A binder for this site on a copper-binding protein from Pseudomonadaceae has to meet several kinds of chemistry at once. Flexible methionines, a tryptophan and a proline offer nonpolar surface, while nearby lysines, threonines and an asparagine bring groups that are costly to remove from water without a partner. These residues are spread over both strands and loops.

Target sequence: MSGMNMGDTTKEPAQVQAQTATASGTVKAVDPAKGTVTISHGAVPSLKWPAMTMAFAASQEQLESVEVGEKVTFEFKAEGMNASILNITKAE

Starting minibinder, 90 residues: SDEDEDEEVAGYQPLIALIRALLRDKGRGVLRDLRRIIEAARRGEEEEVGEFYYDPENGEIHIRHEDTEIIVEDVEVLERVNRKLEREAS

Here is the predicted structure of the unmutated complex.
């Protein structure tokens, strides 16, 4: 056994999580079969993301609430290449 | 000046993850295809190779895999990601 006393391991509680952020953009495509919305969004400074166009997972209700060409603001959760909409609303 | 590789690509995790998924599913030829599309973008010439397409009229590189799509306009970013992934694969 190790000679080091590590009985009180210090695992950081719940500090490693997916990141959430808010962005604005234009809906490029909606795919209800895949459950995704593709958005051309502006930069996301809190994540250091540049402006990009990418697909986000969304609920069927969220997908039905938006249309291609519509400007939106949205909050999302990102984990690697996976991103999902937490909320999405029309922008004027 | 002293941009670390991690800091340089920290905000591009979705792009990195997408290309890694391509590597896992389609093999190492993806990196050669990526270099070809980067070169086409630098020359302003339309090119379609593998899962990559460069549209010179809009200045866009399109990357698709299954239900994921990312469009990149800055070729320097894609080149930095390619260099990162080539180092990891070697």
């Amino acid at each position: 056994m190790s000679g080091m006393n590590m009985g009180d391991t210090t695992k950081e509680p719940a500090q490693v999580q997916a990141q959430t952020a808010t962005a604005s953009g234009t809906v490029k495509a909606v795919d209800p079969a895949k459950g995704t919305v593709t958005i051309s969004h502006g930069a996301v400074p809190s994540l250091k993301w540049p402006a990009m166009t990418m697909a986000f997972a969304a609920s069927q209700e969220q997908l039905e609430s938006v249309e291609v060409g519509e400007k939106v603001t949205f909050e999302f959760k990102a984990e690697g290449m996976n991103a999902s909409i937490l909320n999405i609303t029309k922008a004027e | 000046s002293d941009e670390d590789e991690d800091e340089e690509v920290a905000g591009y995790q979705p792009l990195i993850a997408l290309i890694r998924a391509l590597l896992r599913d389609k093999g190492r030829g993806v990196l050669r295809d990526l270099r070809r599309i980067i070169e086409a973008a630098r020359r302003g010439e339309e090119e379609e190779v593998g899962e990559f397409y460069y549209d010179p009229e809009n200045g866009e590189i399109h990357i698709r895999h299954e239900d994921t799509e990312i469009i990149v306009e800055d070729v320097e970013v894609l080149e930095r990601v390619n260099r990162k992934l080539e180092r990891e694969a070697s």

Every gain, loss or lack of change described here was estimated by computation rather than measured, as was every structure. In the starting complex, binder Tyr12 lay against target Pro50, binder Pro14 against target Trp49 and Met81, and binder Ala17 against the same methionine. Binder Asp67 met target Lys34, and binder Ile71 both rested on target Thr53 and shared a backbone hydrogen bond with it. All replacements were in the binder, and each design was built from and compared with the best one up to that point, termed the baseline.

The first design combined L18Y, D67P and I71E and ranked far lower than the starting sequence. Binder Leu18, in the second helix, had grazed target Met81, while the loop residue Asp67 and the fourth-strand residue Ile71 had touched target Lys34 and Thr53, respectively. The variant could not be placed reliably on the target, so the effects of a bulkier ring, a stiffer loop and a charged strand could not be separated.

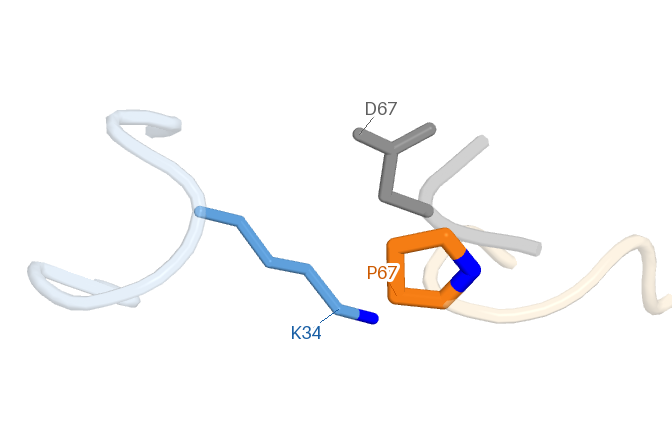
D67P is overlaid on the earlier design's pose beside target Lys34, with the old side chain gray, the new one orange and the target blue. Each close-up shows one of several predicted models, with close polar atoms joined by dashes; the text goes by what most predictions agree on, which may be fewer bonds.

T68R left the ranking essentially unchanged and was not kept. Binder Thr68, in the fourth strand, had no persistent partner, whereas arginine reached the backbone of target Met81 with a hydrogen bond. The cost of ordering a long, charged side chain may have offset that bond.

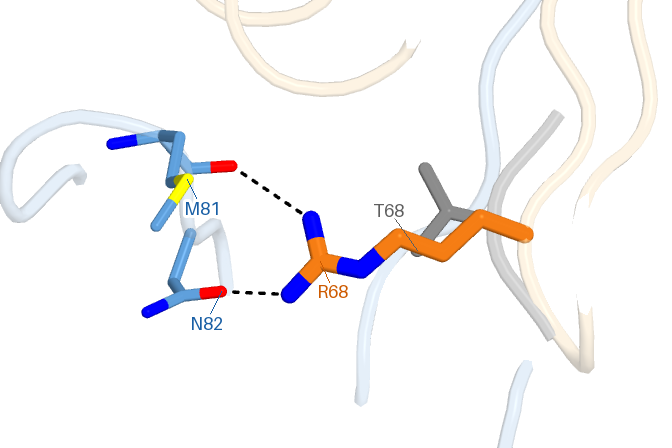
T68R is shown with target Met81 and Asn82.

With I70V, the design was less likely to bind, by the model. Binder Ile70, also in the fourth strand, had only brushed target Met52, Thr53 and Met54, yet removing one methyl group left the binding mode uncertain. Such light contacts hardly explained the loss; isoleucine may have helped to seat the strand within the binder.

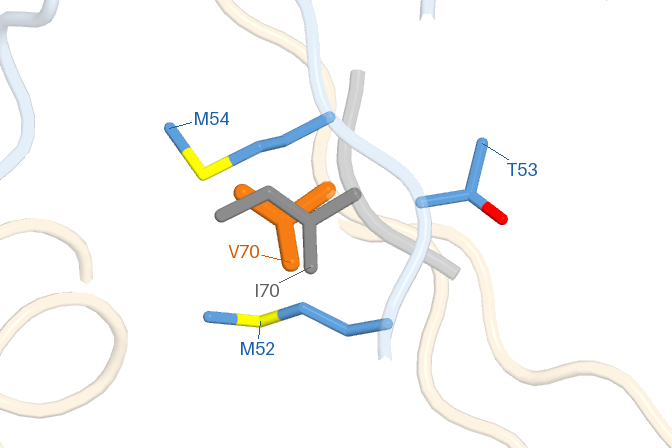
I70V appears beside target Met52, Thr53 and Met54.

Together, Y12F, P14A and E69D were expected to hurt. They removed a hydroxyl from the binder loop beside target Pro50, took away the proline ring that met target Trp49 and Met81, and shortened a strand residue lying loosely along target Thr53 to Ala55. No dependable complex emerged, perhaps because the smaller side chains filled the interface less well.

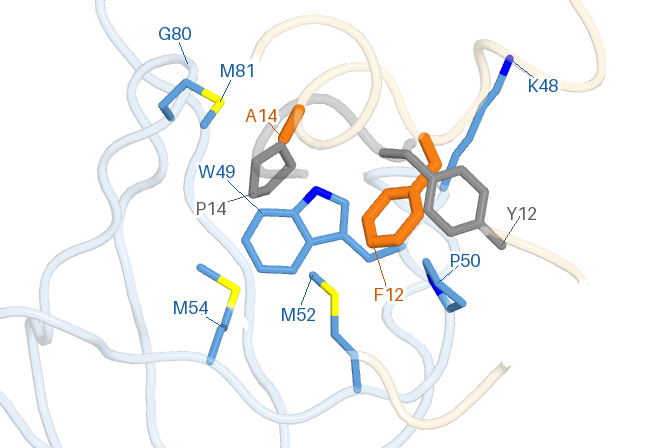
P14A and Y12F are shown with target residues including Trp49, Pro50 and Met81.

A design carrying Y12F, P14M and E69W ranked far lower. Here a flexible chain replaced the compact proline near target Trp49, and a large indole entered the strand near target Ala55, again without a well-defined complex. Added bulk was evidently no remedy, although the shared Y12F could have contributed to both losses.

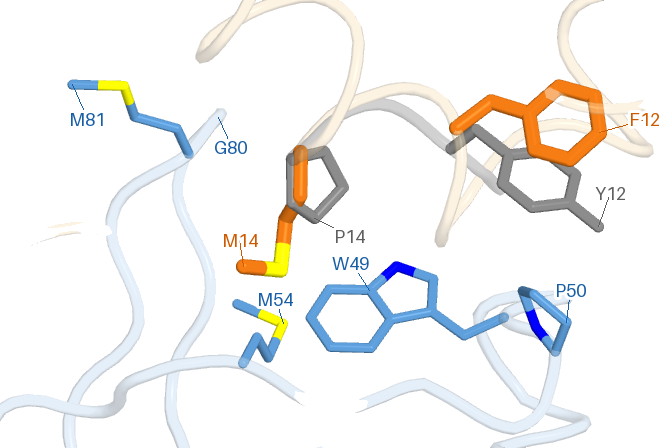
P14M and Y12F are overlaid on the earlier pose near target Trp49, Pro50 and Met81.

The replacements P14N, A17V and I70H made binding much less likely in the model. Polar groups replaced the binder's nonpolar side chains at positions 14 and 70, and a β-branched valine, less suited to a helix than alanine, occupied the position next to target Met81. Any of these could have mattered, and the new contacts could not be assigned with confidence.

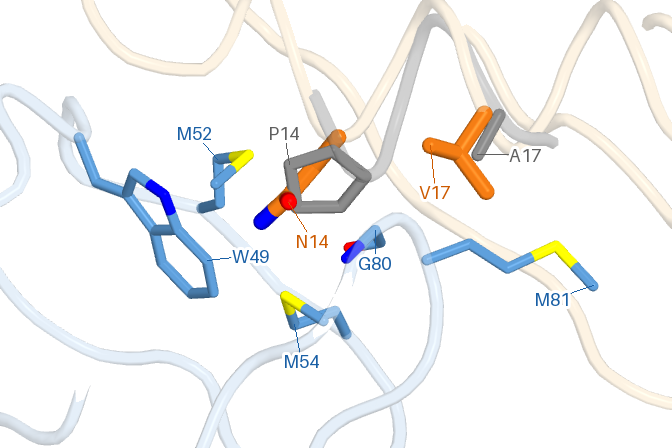
P14N and A17V are overlaid on the earlier pose near target Trp49, Met52 and Met81.

T68N ranked far higher and became the baseline. Where binder Thr68 had made no lasting contact, asparagine lay against target Met81 and hydrogen-bonded to target Asn82. The interface also grew elsewhere: binder Pro14 reached target Met52, binder Glu60 formed a salt bridge with target Lys28, and binder Glu69 paired its backbone with that of target Ala55. Since arginine had added a hydrogen bond here without benefit, geometry probably mattered more than polarity alone. The short amide may have reached a partner that threonine could not, while letting the strand settle closely against the target.

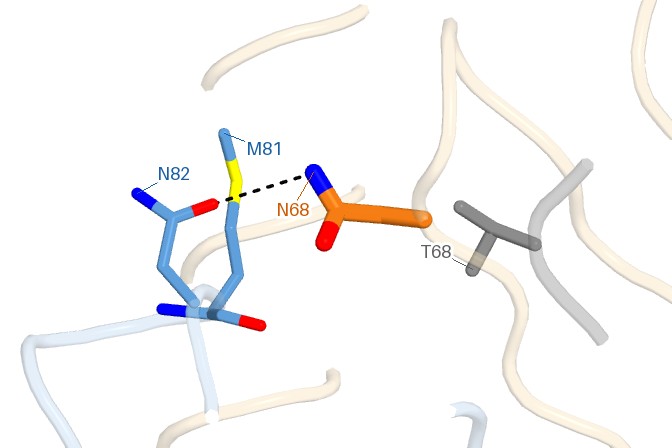
T68N is shown with target Met81 and Asn82.

On this background, A17L, D67A and I71E were expected to hurt greatly. Binder Ala17 had sat against target Gly80 and Met81, Asp67 had skimmed target Lys34, Thr36 and Ala55, and binder Ile71 had covered target Lys28 and Thr53. The model found no convincing arrangement for the variant. Both designs containing I71E had thus fared badly, suggesting that a nearby lysine did not make glutamate a substitute for isoleucine, though neither isolated the replacement.

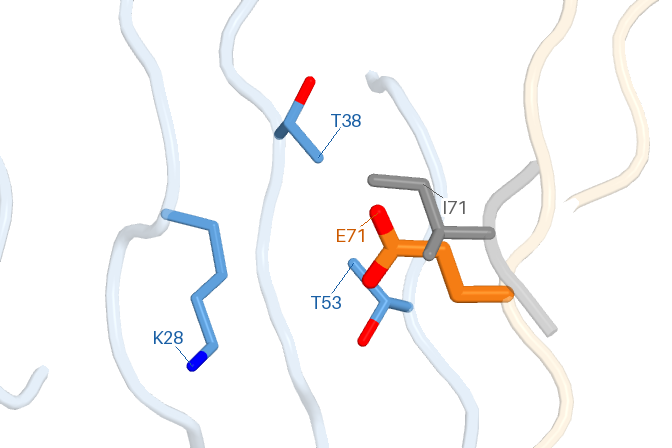
I71E appears with target Lys28, Thr38 and Thr53.

The combination of E47L, E66R and D67V was more likely to bind, by the model, and all three were carried forward. Binder position 47, in the first strand, stayed clear of the target. In the binder loop, position 66 still only grazed target Lys34, as position 67 did target Lys34, Thr36 and Ala55. Binder Asn68, however, gained a hydrogen bond to the backbone of target Met81. Removing three carboxylates from an acidic binder, or subtly reshaping the loop, may have helped, but no single replacement could be credited.

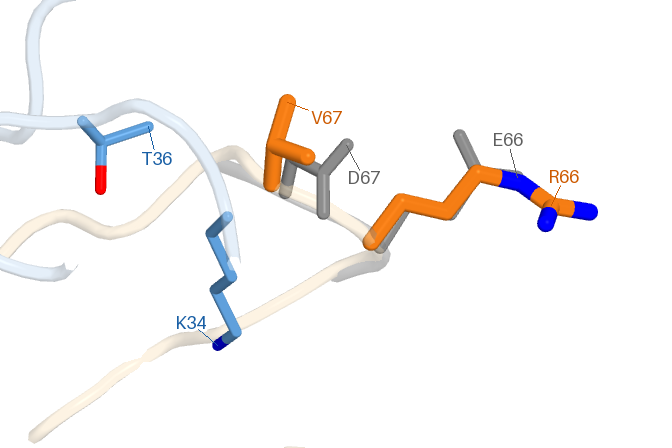
D67V and E66R are shown near target Lys34 and Thr36.

Introducing P14E, A21V and E60K lowered the ranking sharply. Binder Pro14 had nestled among target Trp49, Met52 and Met54, binder Ala21 had touched target Met81, and binder Glu60, in the third strand, had paired with target Lys28. The variant had no reliable placement. A carboxylate in the nonpolar cluster and a lysine facing another lysine were both plausible causes.

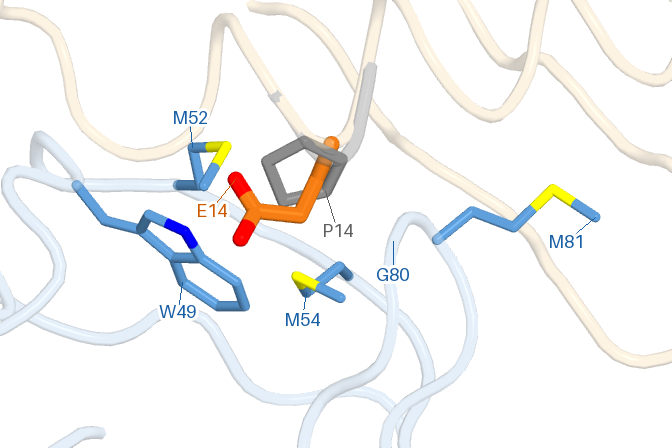
P14E is overlaid on the earlier pose among target Trp49, Met52, Met54 and Met81.

The design with A21M, I70E and I71V was far less likely to bind, by the model, and its orientation was unresolved. It lengthened the small helix residue beside target Met81, put a charge next to target Thr53 and Met54, and trimmed the side chain covering target Lys28 and Thr53. Crowding at the helix or poorer packing around the strand could each have been responsible.

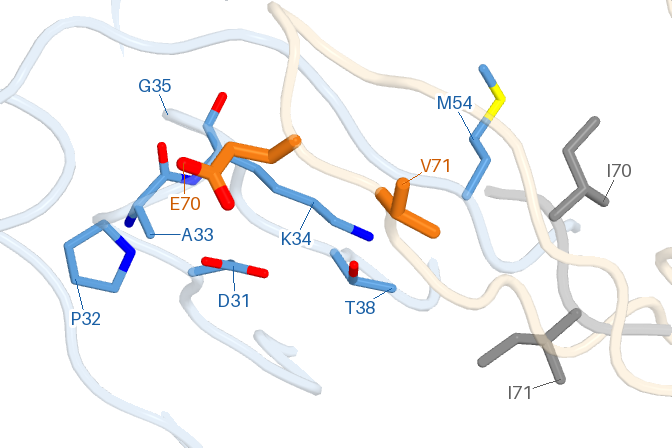
I71V and I70E are overlaid on the earlier pose with target residues including Lys34, Thr38 and Met54.

E8A, A17E and N58T were together expected to help, and this design became the baseline. Binder positions 8, in the first helix, and 58, in a loop, made no sustained contact before or after. Binder Glu17 lay against target Gly80 and Met81 as alanine had, presumably using its methylene groups while leaving the charge in water. The contacts did not explain the gain.

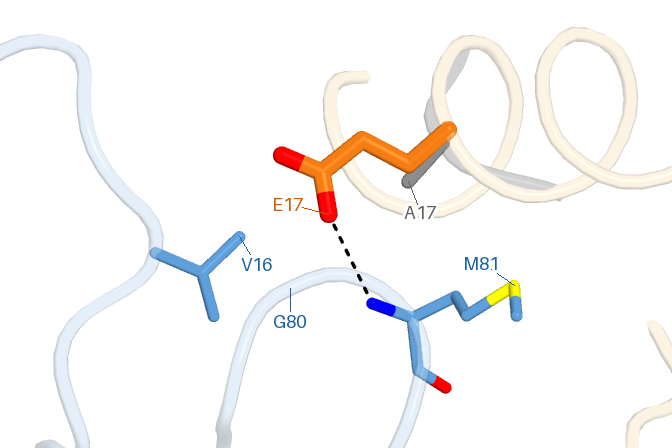
A17E is shown with target Val16, Gly80 and Met81.

A design bearing D4A, D25E and V75P ranked lower. These binder positions lay in the first, second and fourth helices, and none engaged the target in either form. The effect was presumably indirect, perhaps through proline constraining the local backbone.

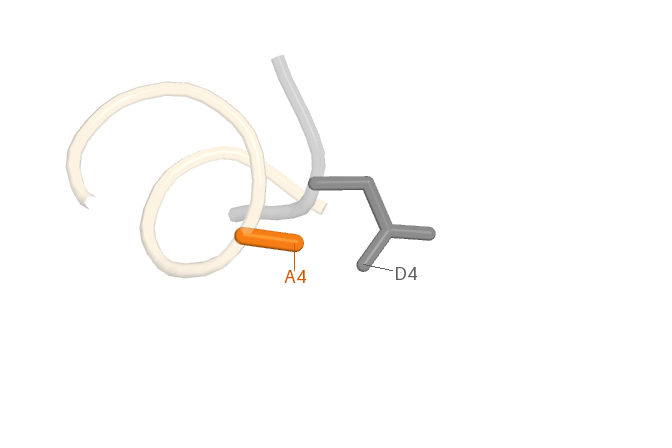
D4A is shown with no target residue near enough to be drawn.

L18M, R64K and E69M reduced the modelled likelihood of binding. Binder Met18 preserved leucine's contact with target Met81, but binder Lys64, in the third strand, lost arginine's slight contact with target Lys34. Binder Met69 retained the backbone bond to target Ala55 while giving up glutamate's hydrogen bond to target Thr38. A thioether is a poor acceptor compared with a carboxylate, so this loss was a reasonable suspect.

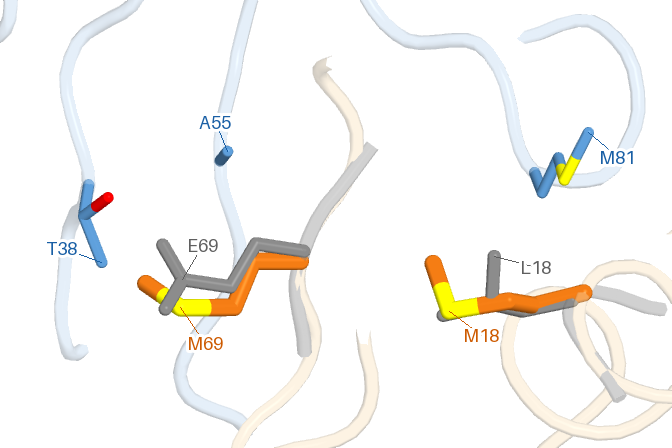
E69M and L18M appear with target Thr38, Ala55 and Met81.

Combining G11T, N68Y and I70S gave a design far less likely to bind, by the model. Binder Gly11, in a loop, had lightly touched target Lys48, Trp49, Pro50 and Met52, and binder Ile70 had skirted target Thr53 and Met54. Binder Asn68 had rested on target Met81 while hydrogen-bonding to target Asn82. Exchanging that short amide for a bulky ring was a plausible cause, as were a less flexible loop and a small polar residue at position 70, but the complex was too uncertain to tell them apart.

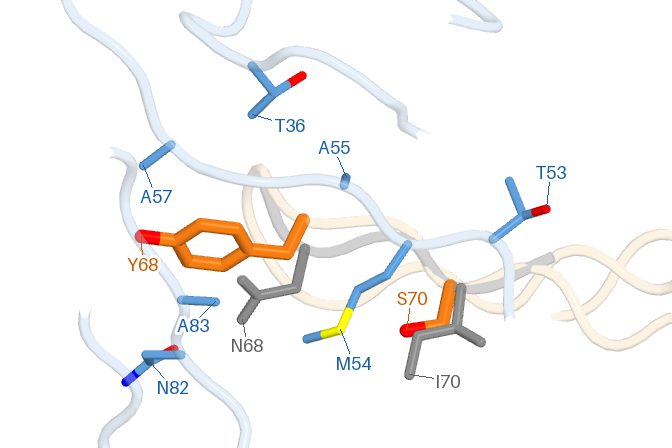
N68Y and I70S are shown with target residues including Thr53, Met54, Ala55 and Asn82.

With R66D, E69F and I71Y, the design ranked far lower. Both backbone bonds survived, binder Phe69 leaned on target Ala55, and binder Tyr71 still covered target Lys28 and Thr53. Missing were the hydrogen bond from position 69 to target Thr38 and the glancing contact from position 66 to target Lys34. Aromatic surface apparently did not compensate, and returning an acid to the loop may have added to the cost.

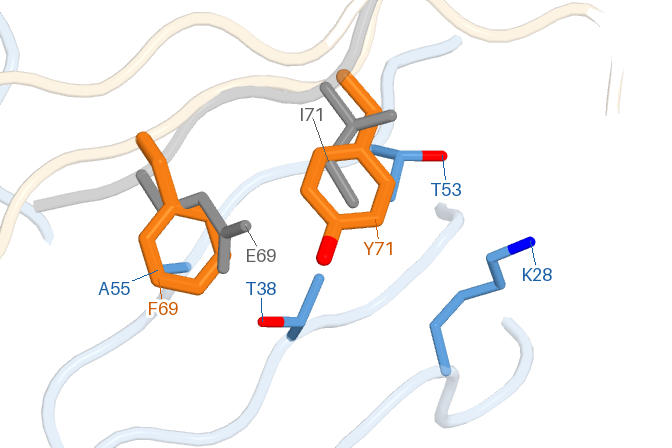
E69F and I71Y are shown with target Lys28, Thr38, Thr53 and Ala55.

The set L18F, E69I and I71R was expected to hurt severely. It enlarged the binder residue against target Met81, removed the carboxylate that had bonded to target Thr38, and brought a positive charge toward target Lys28. Crowding, lost hydrogen bonding and repulsion were all possible, but there was no trustworthy complex in which to check them.

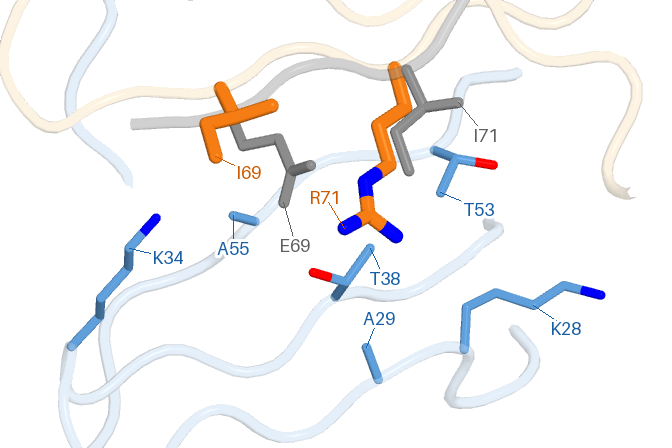
I71R and E69I appear with target residues including Lys28, Thr38, Thr53 and Ala55.

Y12F, R64M and E69A gave a design less likely to bind, by the model. Binder Phe12 kept tyrosine's contacts with target Pro50 and Met52, and binder Met64 still brushed target Lys34. Binder Ala69 held the backbone bond to target Ala55 but had no bond to target Thr38. This recurring loss pointed to a role for the glutamate side chain, although position 69 was never changed alone.

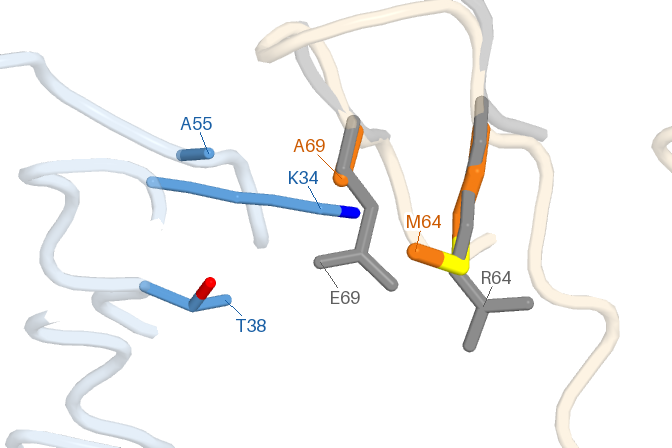
E69A and R64M are shown with target Lys34, Thr38 and Ala55.

The design containing E17F, R66W and I71H ranked lower. Binder Phe17 remained against target Gly80 and Met81, and binder Trp66 made only the same marginal contact with target Lys34. Binder His71 kept both the contact and the backbone bond with target Thr53 but no longer covered target Lys28. The more polar ring may have been a poorer partner for the lysine's aliphatic stem.

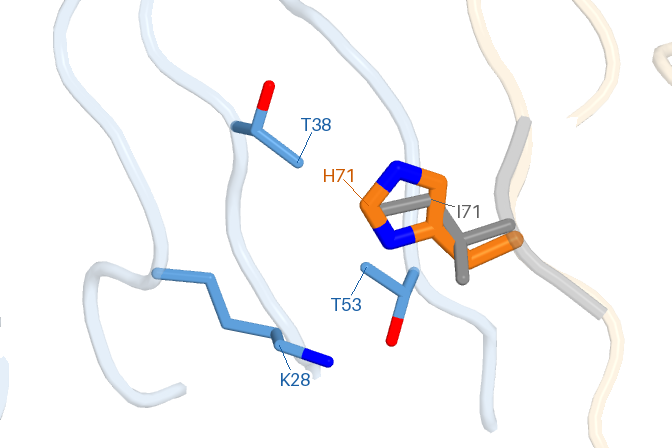
I71H is shown with target Lys28, Thr38 and Thr53.

The best design overall carried E8A, A17E, E47L, N58T, E66R, D67V and T68N. It ranked far higher than the start, and its interface was predicted with confidence.

Final sequence: SDEDEDEAVAGYQPLIELIRALLRDKGRGVLRDLRRIIEAARRGEELEVGEFYYDPETGEIHIRHRVNEIIVEDVEVLERVNRKLEREAS

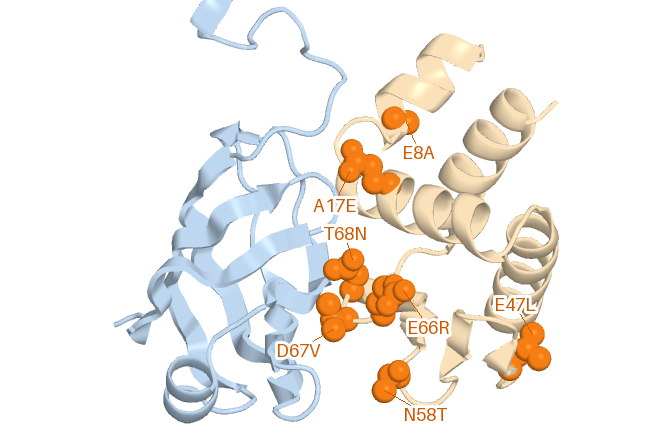
The whole final complex is shown with the target pale blue, the binder pale orange and the side chains that differ from the start as orange spheres.

Against this target, the predictions favored a binder strand whose backbone paired with target Ala55 and Thr53 through positions 69 and 71. The clearest side-chain preference, established by a single replacement, was for a short amide at binder position 68, beside target Met81 and Asn82. Isoleucine was likewise preferred to valine at position 70. Combined replacements suggested, less firmly, keeping binder Glu69 to accept a hydrogen bond from target Thr38, an aliphatic Ile71 over target Lys28 and Thr53, and an acid at position 60 opposite that lysine.

On the nonpolar part of the site, the favored binder placed an aromatic ring at position 12 against target Pro50 and Met52, and a compact Pro14 among target Trp49, Met52 and Met54. Binder Glu17, Leu18 and Ala21 surrounded target Met81, with position 17 accepting either alanine or glutamate. The predictions disfavored designs that put polar or charged residues at binder positions 14, 70 or 71, reversed the charge at 60, or introduced large aromatic rings along the pairing strand, even when its backbone hydrogen bonds survived.